# Side-chain replacements in a nanobody directed at a Kingella oralis antitoxin

The surface covered by the binder is mostly helical, with aromatic and aliphatic side chains lying beside acidic ones, and it extends onto a loop near the target's C terminus. The target is the Xre-family antitoxin component of a toxin-antitoxin system from Kingella oralis. The binder is a 126-residue nanobody whose recognition loops are CDR1, CDR2 and CDR3.

Target sequence: MATRKATMPPLKPIRNEAEYRAALAVLSRFFDSNPDAASQESSDYHEALAALVEQYEAAHYPINDRP

Starting binder sequence: QVQLVESGGGSVQAGGSLRLSCAASGNTLSGYYVGWFRQAPGKEREGVAALRVFTLKTYYADSVKGRFTVSLDNAKNTVYLQMNSLKPEDTALYYCAAAPLDSPGYFLRPEGYDYWGQGTQVTVSA

Modelled complex:
């Protein structure tokens, strides 16, 4: 119970690369654990975190950007 | 570690369709994002489409939007690239690739991908 809270940072907009990579690591650990055994709260948290990650990526990792 | 094998390439006339498969073994794809890339003779490898498997979020190069669709069959651990309205310009060796979820979002850039298949040839005649 308590260790799950220690691995789940607050949900807020991602502002820089360090926060982005930390969020990716949190999502990666969720999938390395047993996601089928995850609580509804944990599953909802990771879905919301993924949406924030994707918002950051839309702004900072453009598709078809060529130098 | 994941191993990727492409299949489904072939020859087709312009306007036709093909479906490519990328079968994965050694690990489930749920913790990865998968990209499709292509390389025509004398050109650099370019990103075509990608999928973040966890969210099913898809990404497409502008040149293929509306014509190509990436999808997942989770039970078969296989990603597909459905290619419709094919043009001679789509002729290339097509590769699938995978990157762990903790890699940054280099969706259509080949330098972001760790695991690669052998490639499958697609030839579109005028």
């Amino acid at each position: 119970m308590a260790t799950r809270k220690a691995t789940m940072p607050p949900l807020k907009p991602i502002r820089n690369e360090a926060e982005y990579r930390a969020a990716l690591a949190v999502l990666s650990r969720f999938f390395d654990s047993n996601p089928d055994a995850a609580s509804q709260e944990s599953s909802d948290y990771h879905e919301a975190l993924a949406a924030l990650v994707e918002q950051y990526e839309a702004a900072h990792y453009p598709i078809n950007d060529r130098p | 570690q994941v191993q990727l094998v492409e299949s489904g390439g072939g020859s087709v006339q312009a306007g036709g369709s093909l479906r490519l498969s990328c079968a994965a073994s050694g690990n489930t794809l749920s913790g990865y994002y998968v990209g499709w890339f292509r390389q025509a003779p004398g050109k650099e490898r370019e990103g075509v489409a990608a999928l973040r498997v966890f969210t099913l979020k898809t990404y497409y190069a502008d040149s293929v939007k509306g014509r190509f669709t990436v999808s997942l069959d989770n039970a078969k651990n296989t990603v597909y690239l459905q290619m419709n309205s094919l043009k001679p310009e789509d002729t290339a060796l097509y590769y699938c690739a995978a990157a762990p979820l903790d890699s940054p979002g280099y969706f259509l850039r080949p330098e972001g991908y760790d695991y690669w298949g052998q490639g499958t040839q697609v030839t579109v005649s005028a």

Numbering is sequential along each chain and follows no antibody scheme. Every structure described here is computed rather than measured, as is every gain, loss or lack of change in binding. Each design is made from the working design, the best so far, and compared with it.

## F54K

The binder is altered by F54K, and its predicted grip on the target loosens. In the starting design, F54 of CDR2 rests against target F31, H46 and A50. The lysine variant cannot be placed reliably on the target. A flexible, charged chain is probably a poor substitute for a flat ring on this largely nonpolar patch. The starting design is kept.

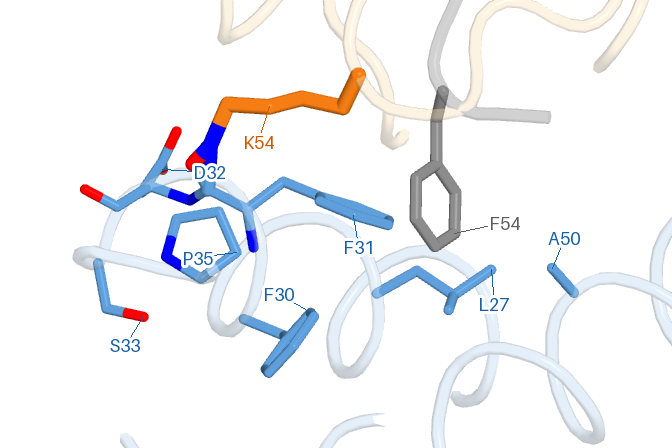
F54K is shown near target F30, F31 and A50, with the old side chain in gray, the new one in orange and target residues in blue. Throughout, dashed lines are the polar contacts of just the one model drawn; the text counts only contacts that most of the models share.

## S30R and D102S

With S30R and D102S, the binder's modelled engagement with the target intensifies. In CDR1, R30 keeps the serine's contact with target F31 and is long enough to add a salt bridge to target D36. In CDR3, D102 lies against target S28, whereas the smaller S102 only grazes target L24 and S28. Both replacements make the binder more positive, which may suit an acidic target, but their contributions cannot be separated here. Both enter the working design.

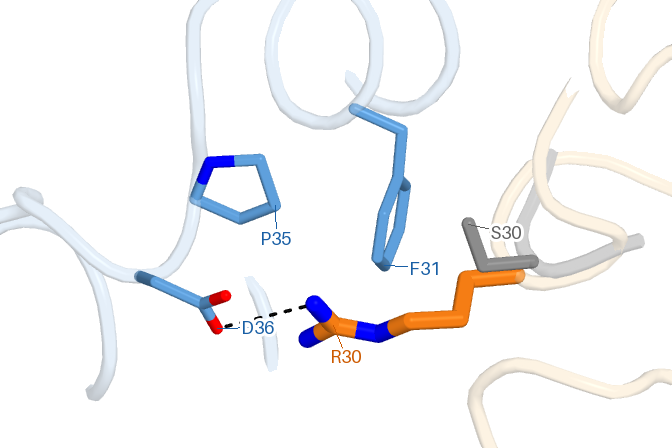
S30R is shown with target F31, P35 and D36.

## R30K, L101W and S102D

In this binder, R30K, L101W and S102D together reduce predicted binding. Beforehand, binder R30 meets target F31 and D36, binder L101 also leans on F31, and binder S102 skims target L24 and S28. The variant has no dependable bound arrangement, so contacts cannot show whether the shorter cation, the larger ring or the restored acid is responsible. The working design is unchanged.

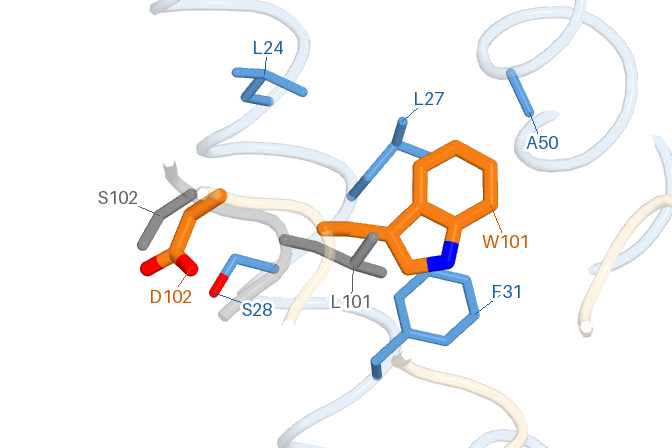
L101W and S102D are shown with target L24, L27, S28, F31 and A50.

## S102V, F107I and L108F

Should the binder carry S102V, F107I and L108F, its affinity is expected to fall. In the working design's CDR3, S102 makes only light contact, F107 lies across target E57 and I63, and L108 also meets I63. The variant's position on the target is uncertain. Exchanging the broad ring at 107 for a branched side chain may cost packing, although none of the replacements is isolated. The set is discarded.

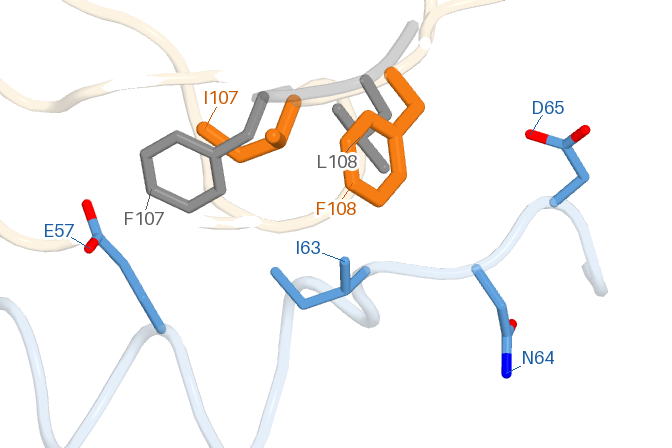
L108F and F107I are shown near target E57, I63, N64 and D65, with the variant laid onto the earlier design's pose.

## L101W, S102D and L108F

If we introduce L101W, S102D and L108F, the prediction is tighter binding. Where binder L101 touches target F31, the larger W101 spans target L27, F31 and A50, a nonpolar surface that plausibly suits an indole ring. Binder D102 settles against target S28, and F108 keeps the leucine's contact with target I63. Elsewhere, binder F54 gains target F30, while binder R30 leaves target F31 and binder R52 loses its salt bridge to target E54.

L101W and S102D fare worse when accompanied by R30K instead of L108F, so their companions evidently matter and the tryptophan cannot take sole credit. All three replacements are carried forward.

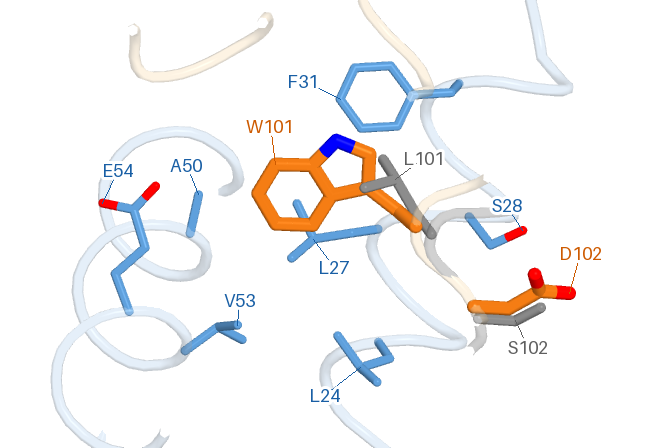
L101W and S102D are shown among target L27, S28, F31, A50 and V53.

## F54Y

Versus the working design, the F54Y variant is predicted to bind worse. Binder F54 nestles among target F30, F31, H46, E47 and A50, of which Y54 retains only F31. Binder R52 and T55 also stop packing against target E54, and W101 loses target A50. The added hydroxyl may be hard to accommodate in this patch without disturbing neighboring contacts. Phenylalanine stays.

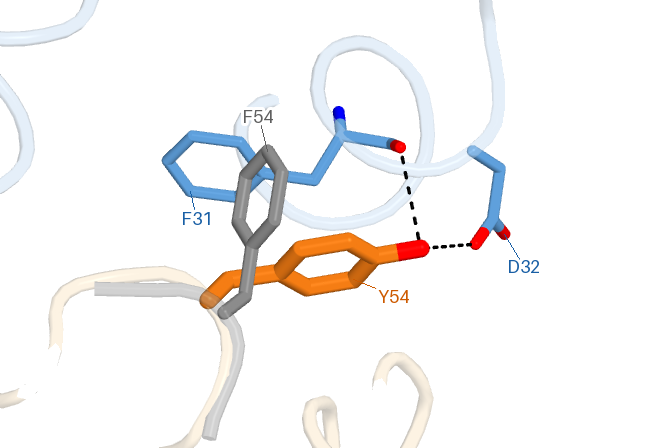
F54Y is shown with target F31 and D32, with the old binder laid onto the new pose.

## G31L, F54G and D102L

The binder receives G31L, F54G and D102L, and its computed grip loosens greatly. In the working design, binder G31 brushes target F31, F54 fills the patch around target F31 and A50, and D102 meets target S28. No convincing complex emerges for the variant. Glycine removes the whole ring at 54, a likely cost, but the two leucines may also crowd the interface. None is retained.

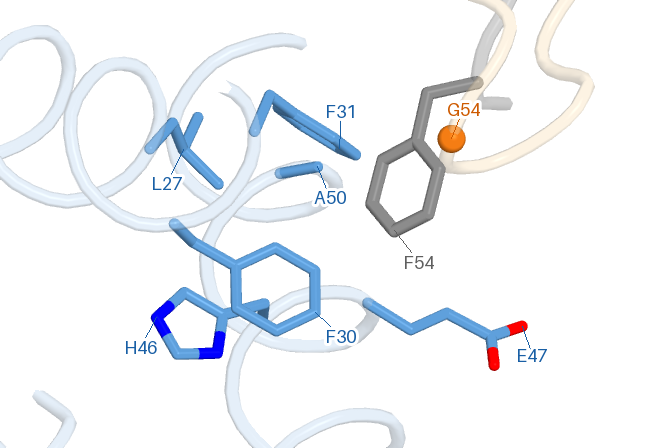
F54G is shown with target F30, F31, H46, E47 and A50.

## R52M, T55F and S103L

With R52M, T55F and S103L, modelled engagement fades sharply. Binder R52 normally forms a salt bridge with target E57, T55 hydrogen-bonds to target E54, and S103 just reaches target L24. The new contacts cannot be assigned with confidence. Methionine lacks the charge and phenylalanine the hydroxyl, so the two target glutamates are probably deprived of polar partners. The share due to S103L is unknown, and the working design stands.

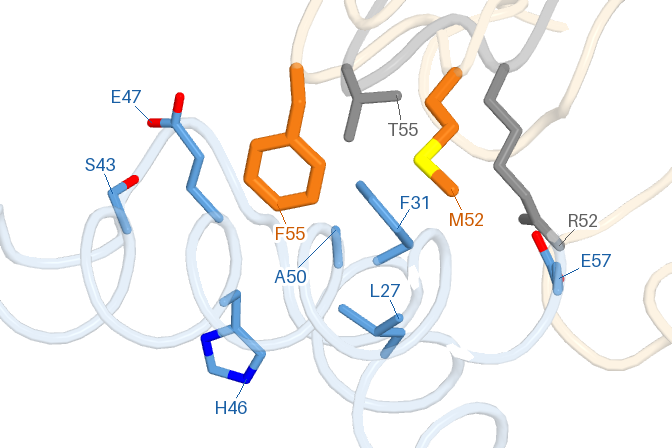
T55F and R52M are shown near target H46, E47, A50 and E57.

## S103N and G105T

In this binder, S103N and G105T strongly reduce predicted binding. N103 gives up the serine's faint contact with target L24. Binder G105 makes a backbone hydrogen bond to target Y20, whereas T105 instead presses on target Y61. Binder P104 loses target R21 and Y61, and F107 loses target E57, although binder R109 gains target P67. This stretch of CDR3 may need glycine's small size or backbone freedom to seat itself, though the asparagine could contribute to the loss. Neither replacement is kept.

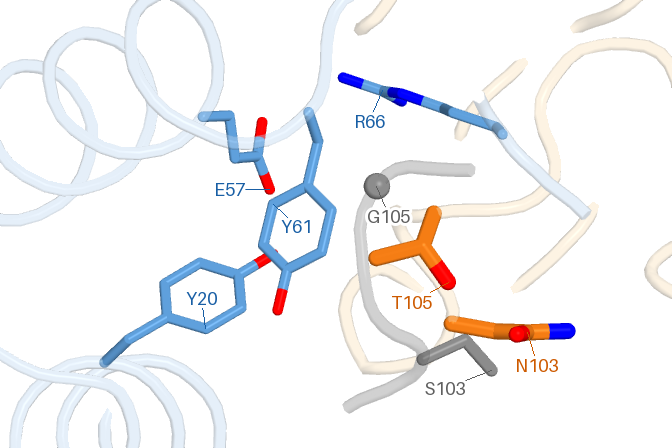
G105T and S103N are shown with target Y20, E57, Y61 and R66.

## P104L

Should the binder carry P104L, its affinity is expected to fall steeply. Binder P104 sits against target R21 and Y61, and the leucine variant finds no well-defined placement. Because leucine is also nonpolar, the loss suggests that proline's compact ring, or its restraint on the CDR3 backbone, matters more than hydrophobicity. Proline is retained.

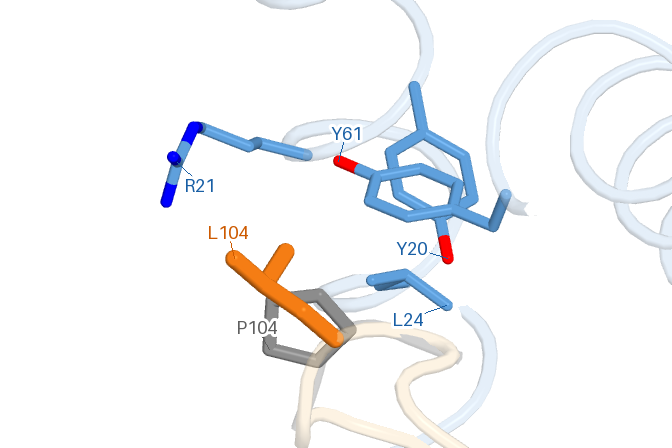
P104L is shown with target Y20, R21, L24 and Y61.

## Y33R

If we introduce Y33R, we see much tighter binding in the prediction. Neither tyrosine nor arginine at this CDR1 position touches the target consistently, so direct contacts do not explain the gain. Elsewhere, binder R30 regains target F31 and W101 adds target S28, while F54 loses target F30. The arginine might adjust the neighboring loops or attract the acidic target from a distance. Y33R joins the working design.

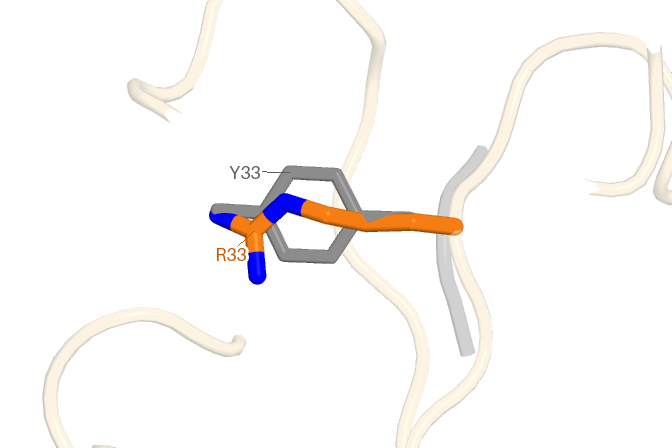
Y33R is shown with no target residue close enough to be drawn.

## K57Y and F107L

Versus the working design, the variant with K57Y and F107L is predicted to bind far worse. Binder K57 lies along target E54, and binder F107 covers target E57 and I63. After the replacements, the binder's placement is unreliable. Removing a positive charge beside a glutamate may contribute, as may removing the ring at 107. Both designs lacking that ring fare worse, but each carries other changes. K57 and F107 are kept.

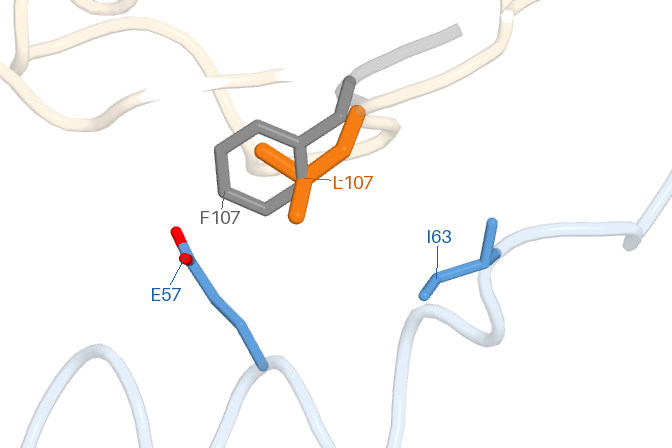
F107L is shown with target E57 and I63.

## F54Y in the presence of R33

The binder, now containing R33, is altered by F54Y, and its predicted grip loosens greatly. Y54 keeps the phenylalanine's contacts with target F31, H46, E47 and A50, adds target F30, and hydrogen-bonds to the backbone of target S43 and E47. However, binder W101 and D102 both lose target S28. The local contacts do not explain so large a decline. Accommodating the hydroxyl may again carry a cost elsewhere, which new hydrogen bonds need not repay. F54 remains.

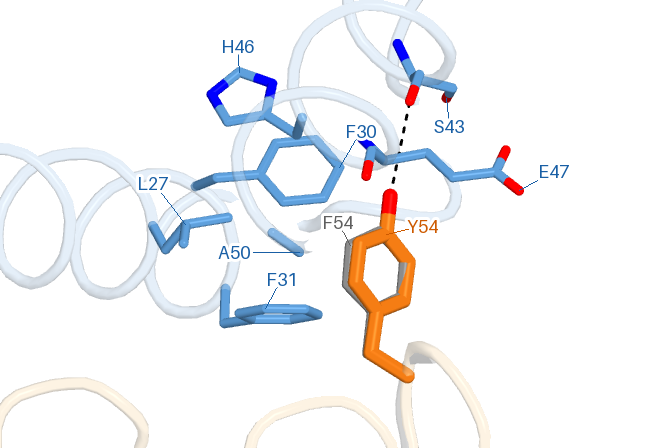
F54Y is shown with target F30, F31, S43, H46, E47 and A50.

## V34I, F54Y and P110A

With V34I, F54Y and P110A, modelled engagement fades sharply. Binder positions 34 and 110 make no lasting contact with the target before or after. Y54 meets target F31, H46, E47 and A50 just as the phenylalanine does, and binder R30 loses target F31. These small differences do not account for the outcome. The tyrosine is a plausible contributor, since it is unfavorable on its own. All three are discarded.

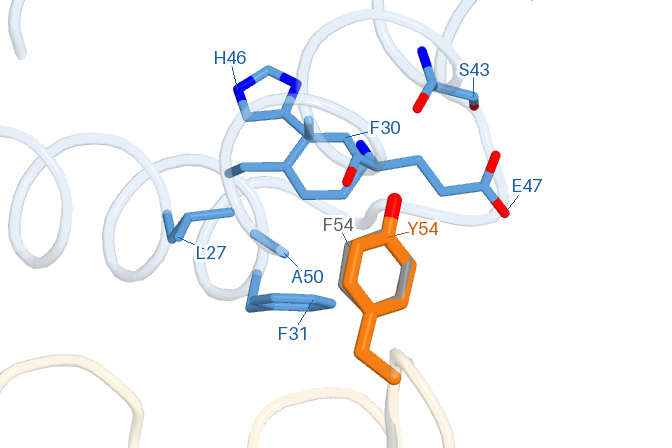
F54Y is shown among target F31, H46, E47 and A50.

## D102S

In this binder, D102S boosts predicted binding. The aspartate rests against target S28, while the serine only skims target L24 and S28, and nearby binder P104 gains contact with L24. Here the replacement is made alone, so the gain can be assigned to it. A small, neutral side chain may let CDR3 settle more closely, or may ease repulsion from the acidic target. S102 returns to the working design.

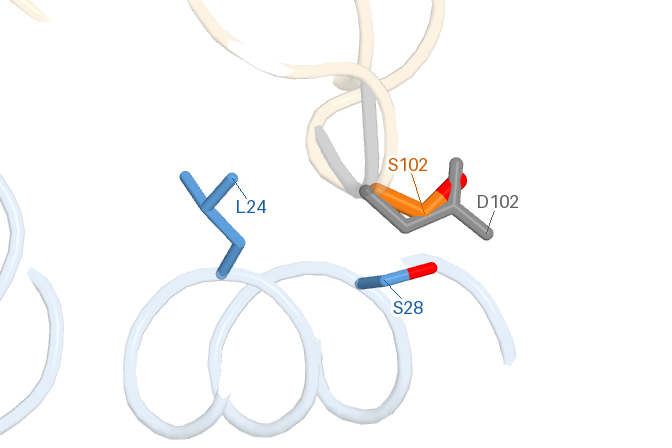
D102S is shown with target L24 and S28.

## F108Y

Should the binder carry F108Y, its affinity is expected to fall. Binder F108 leans on target I63, whereas Y108 lies against target D65 instead. The hydroxyl may draw the ring toward a polar neighbor at the expense of a nonpolar contact that both leucine and phenylalanine provide. Phenylalanine is retained.

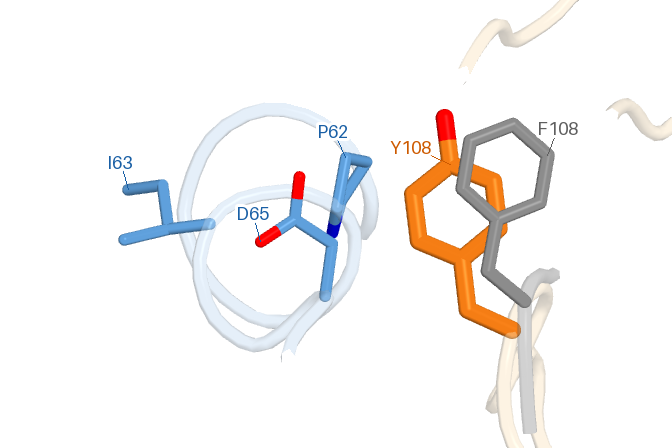
F108Y is shown with target P62, I63 and D65.

## G105P

If we introduce G105P, the prediction is much looser binding. The glycine's backbone hydrogen bond to target Y20 gives way to packing against target E57 and Y61. Binder P104 loses target L24 and Y61, W101 trades target S28 for E54, and F54 gains target F30. As with threonine, the new side chain takes up contact with Y61 while P104 loses it, which suggests there is little room for a side chain here. Glycine stays.

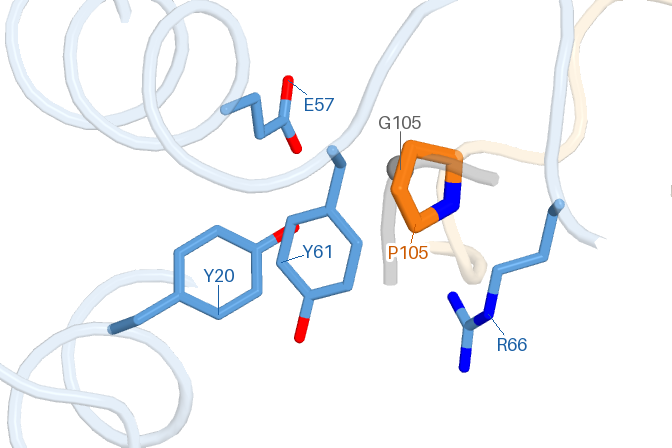
G105P is shown with target Y20, E57, Y61 and R66.

## R30I

Versus the working design, the R30I variant is predicted to bind about equally well. Isoleucine keeps the contact with target F31 but cannot form the salt bridge to target D36. That bridge may contribute little, or nonpolar packing may compensate for its loss. With no clear gain, R30 is kept.

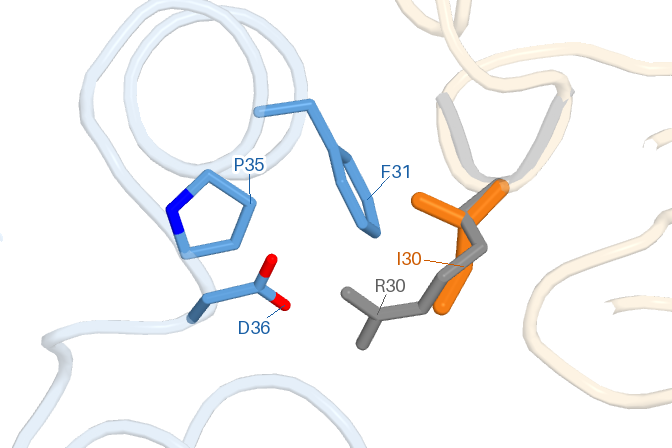
R30I is shown with target F31, P35 and D36.

## S30R, Y33R, L101W, D102S and L108F combined

The best design overall carries these five replacements. It is predicted to bind far better than the starting binder, and its interface is modelled with confidence.

Final binder sequence: QVQLVESGGGSVQAGGSLRLSCAASGNTLRGYRVGWFRQAPGKEREGVAALRVFTLKTYYADSVKGRFTVSLDNAKNTVYLQMNSLKPEDTALYYCAAAPWSSPGYFFRPEGYDYWGQGTQVTVSA

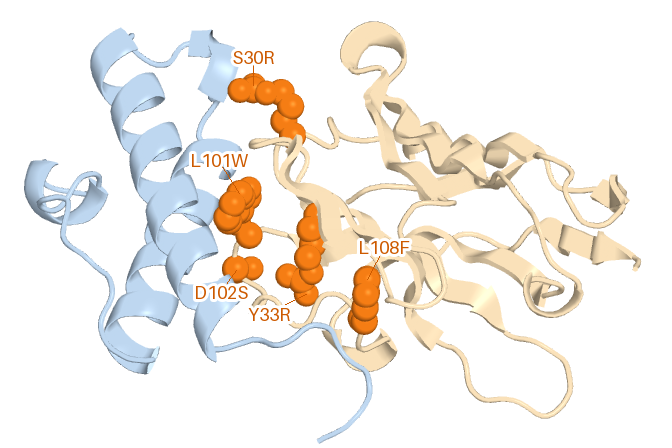
The whole final complex is shown with the target in pale blue, the binder in pale orange and the side chains that differ from the start as orange spheres.

## What the target wants from a binder

The predictions favor hydrophobic rings on two parts of the target. Binder F54 and W101 cover the helical patch around target F31 and A50, while binder F107 and F108 meet target I63, although only position 54 and position 108 are probed by single replacements. Target E54 and E57 appear to want positive or hydrogen-bonding partners, supplied by binder R52, T55 and K57. In CDR3, the predictions favor proline at 104 against target R21, L24 and Y61, glycine at 105 beside target Y20, and a small, neutral serine over aspartate at 102. Arginine at binder position 33 is strongly favored over tyrosine despite making no consistent contact, and position 30 accepts either arginine or isoleucine.

The predictions argue against charge or loss of the ring at binder position 54, tyrosine in place of phenylalanine at 54 or 108, and larger side chains at 104 or 105. Combinations that remove the ring at 107 or strip the target glutamates of their polar partners are also disfavored.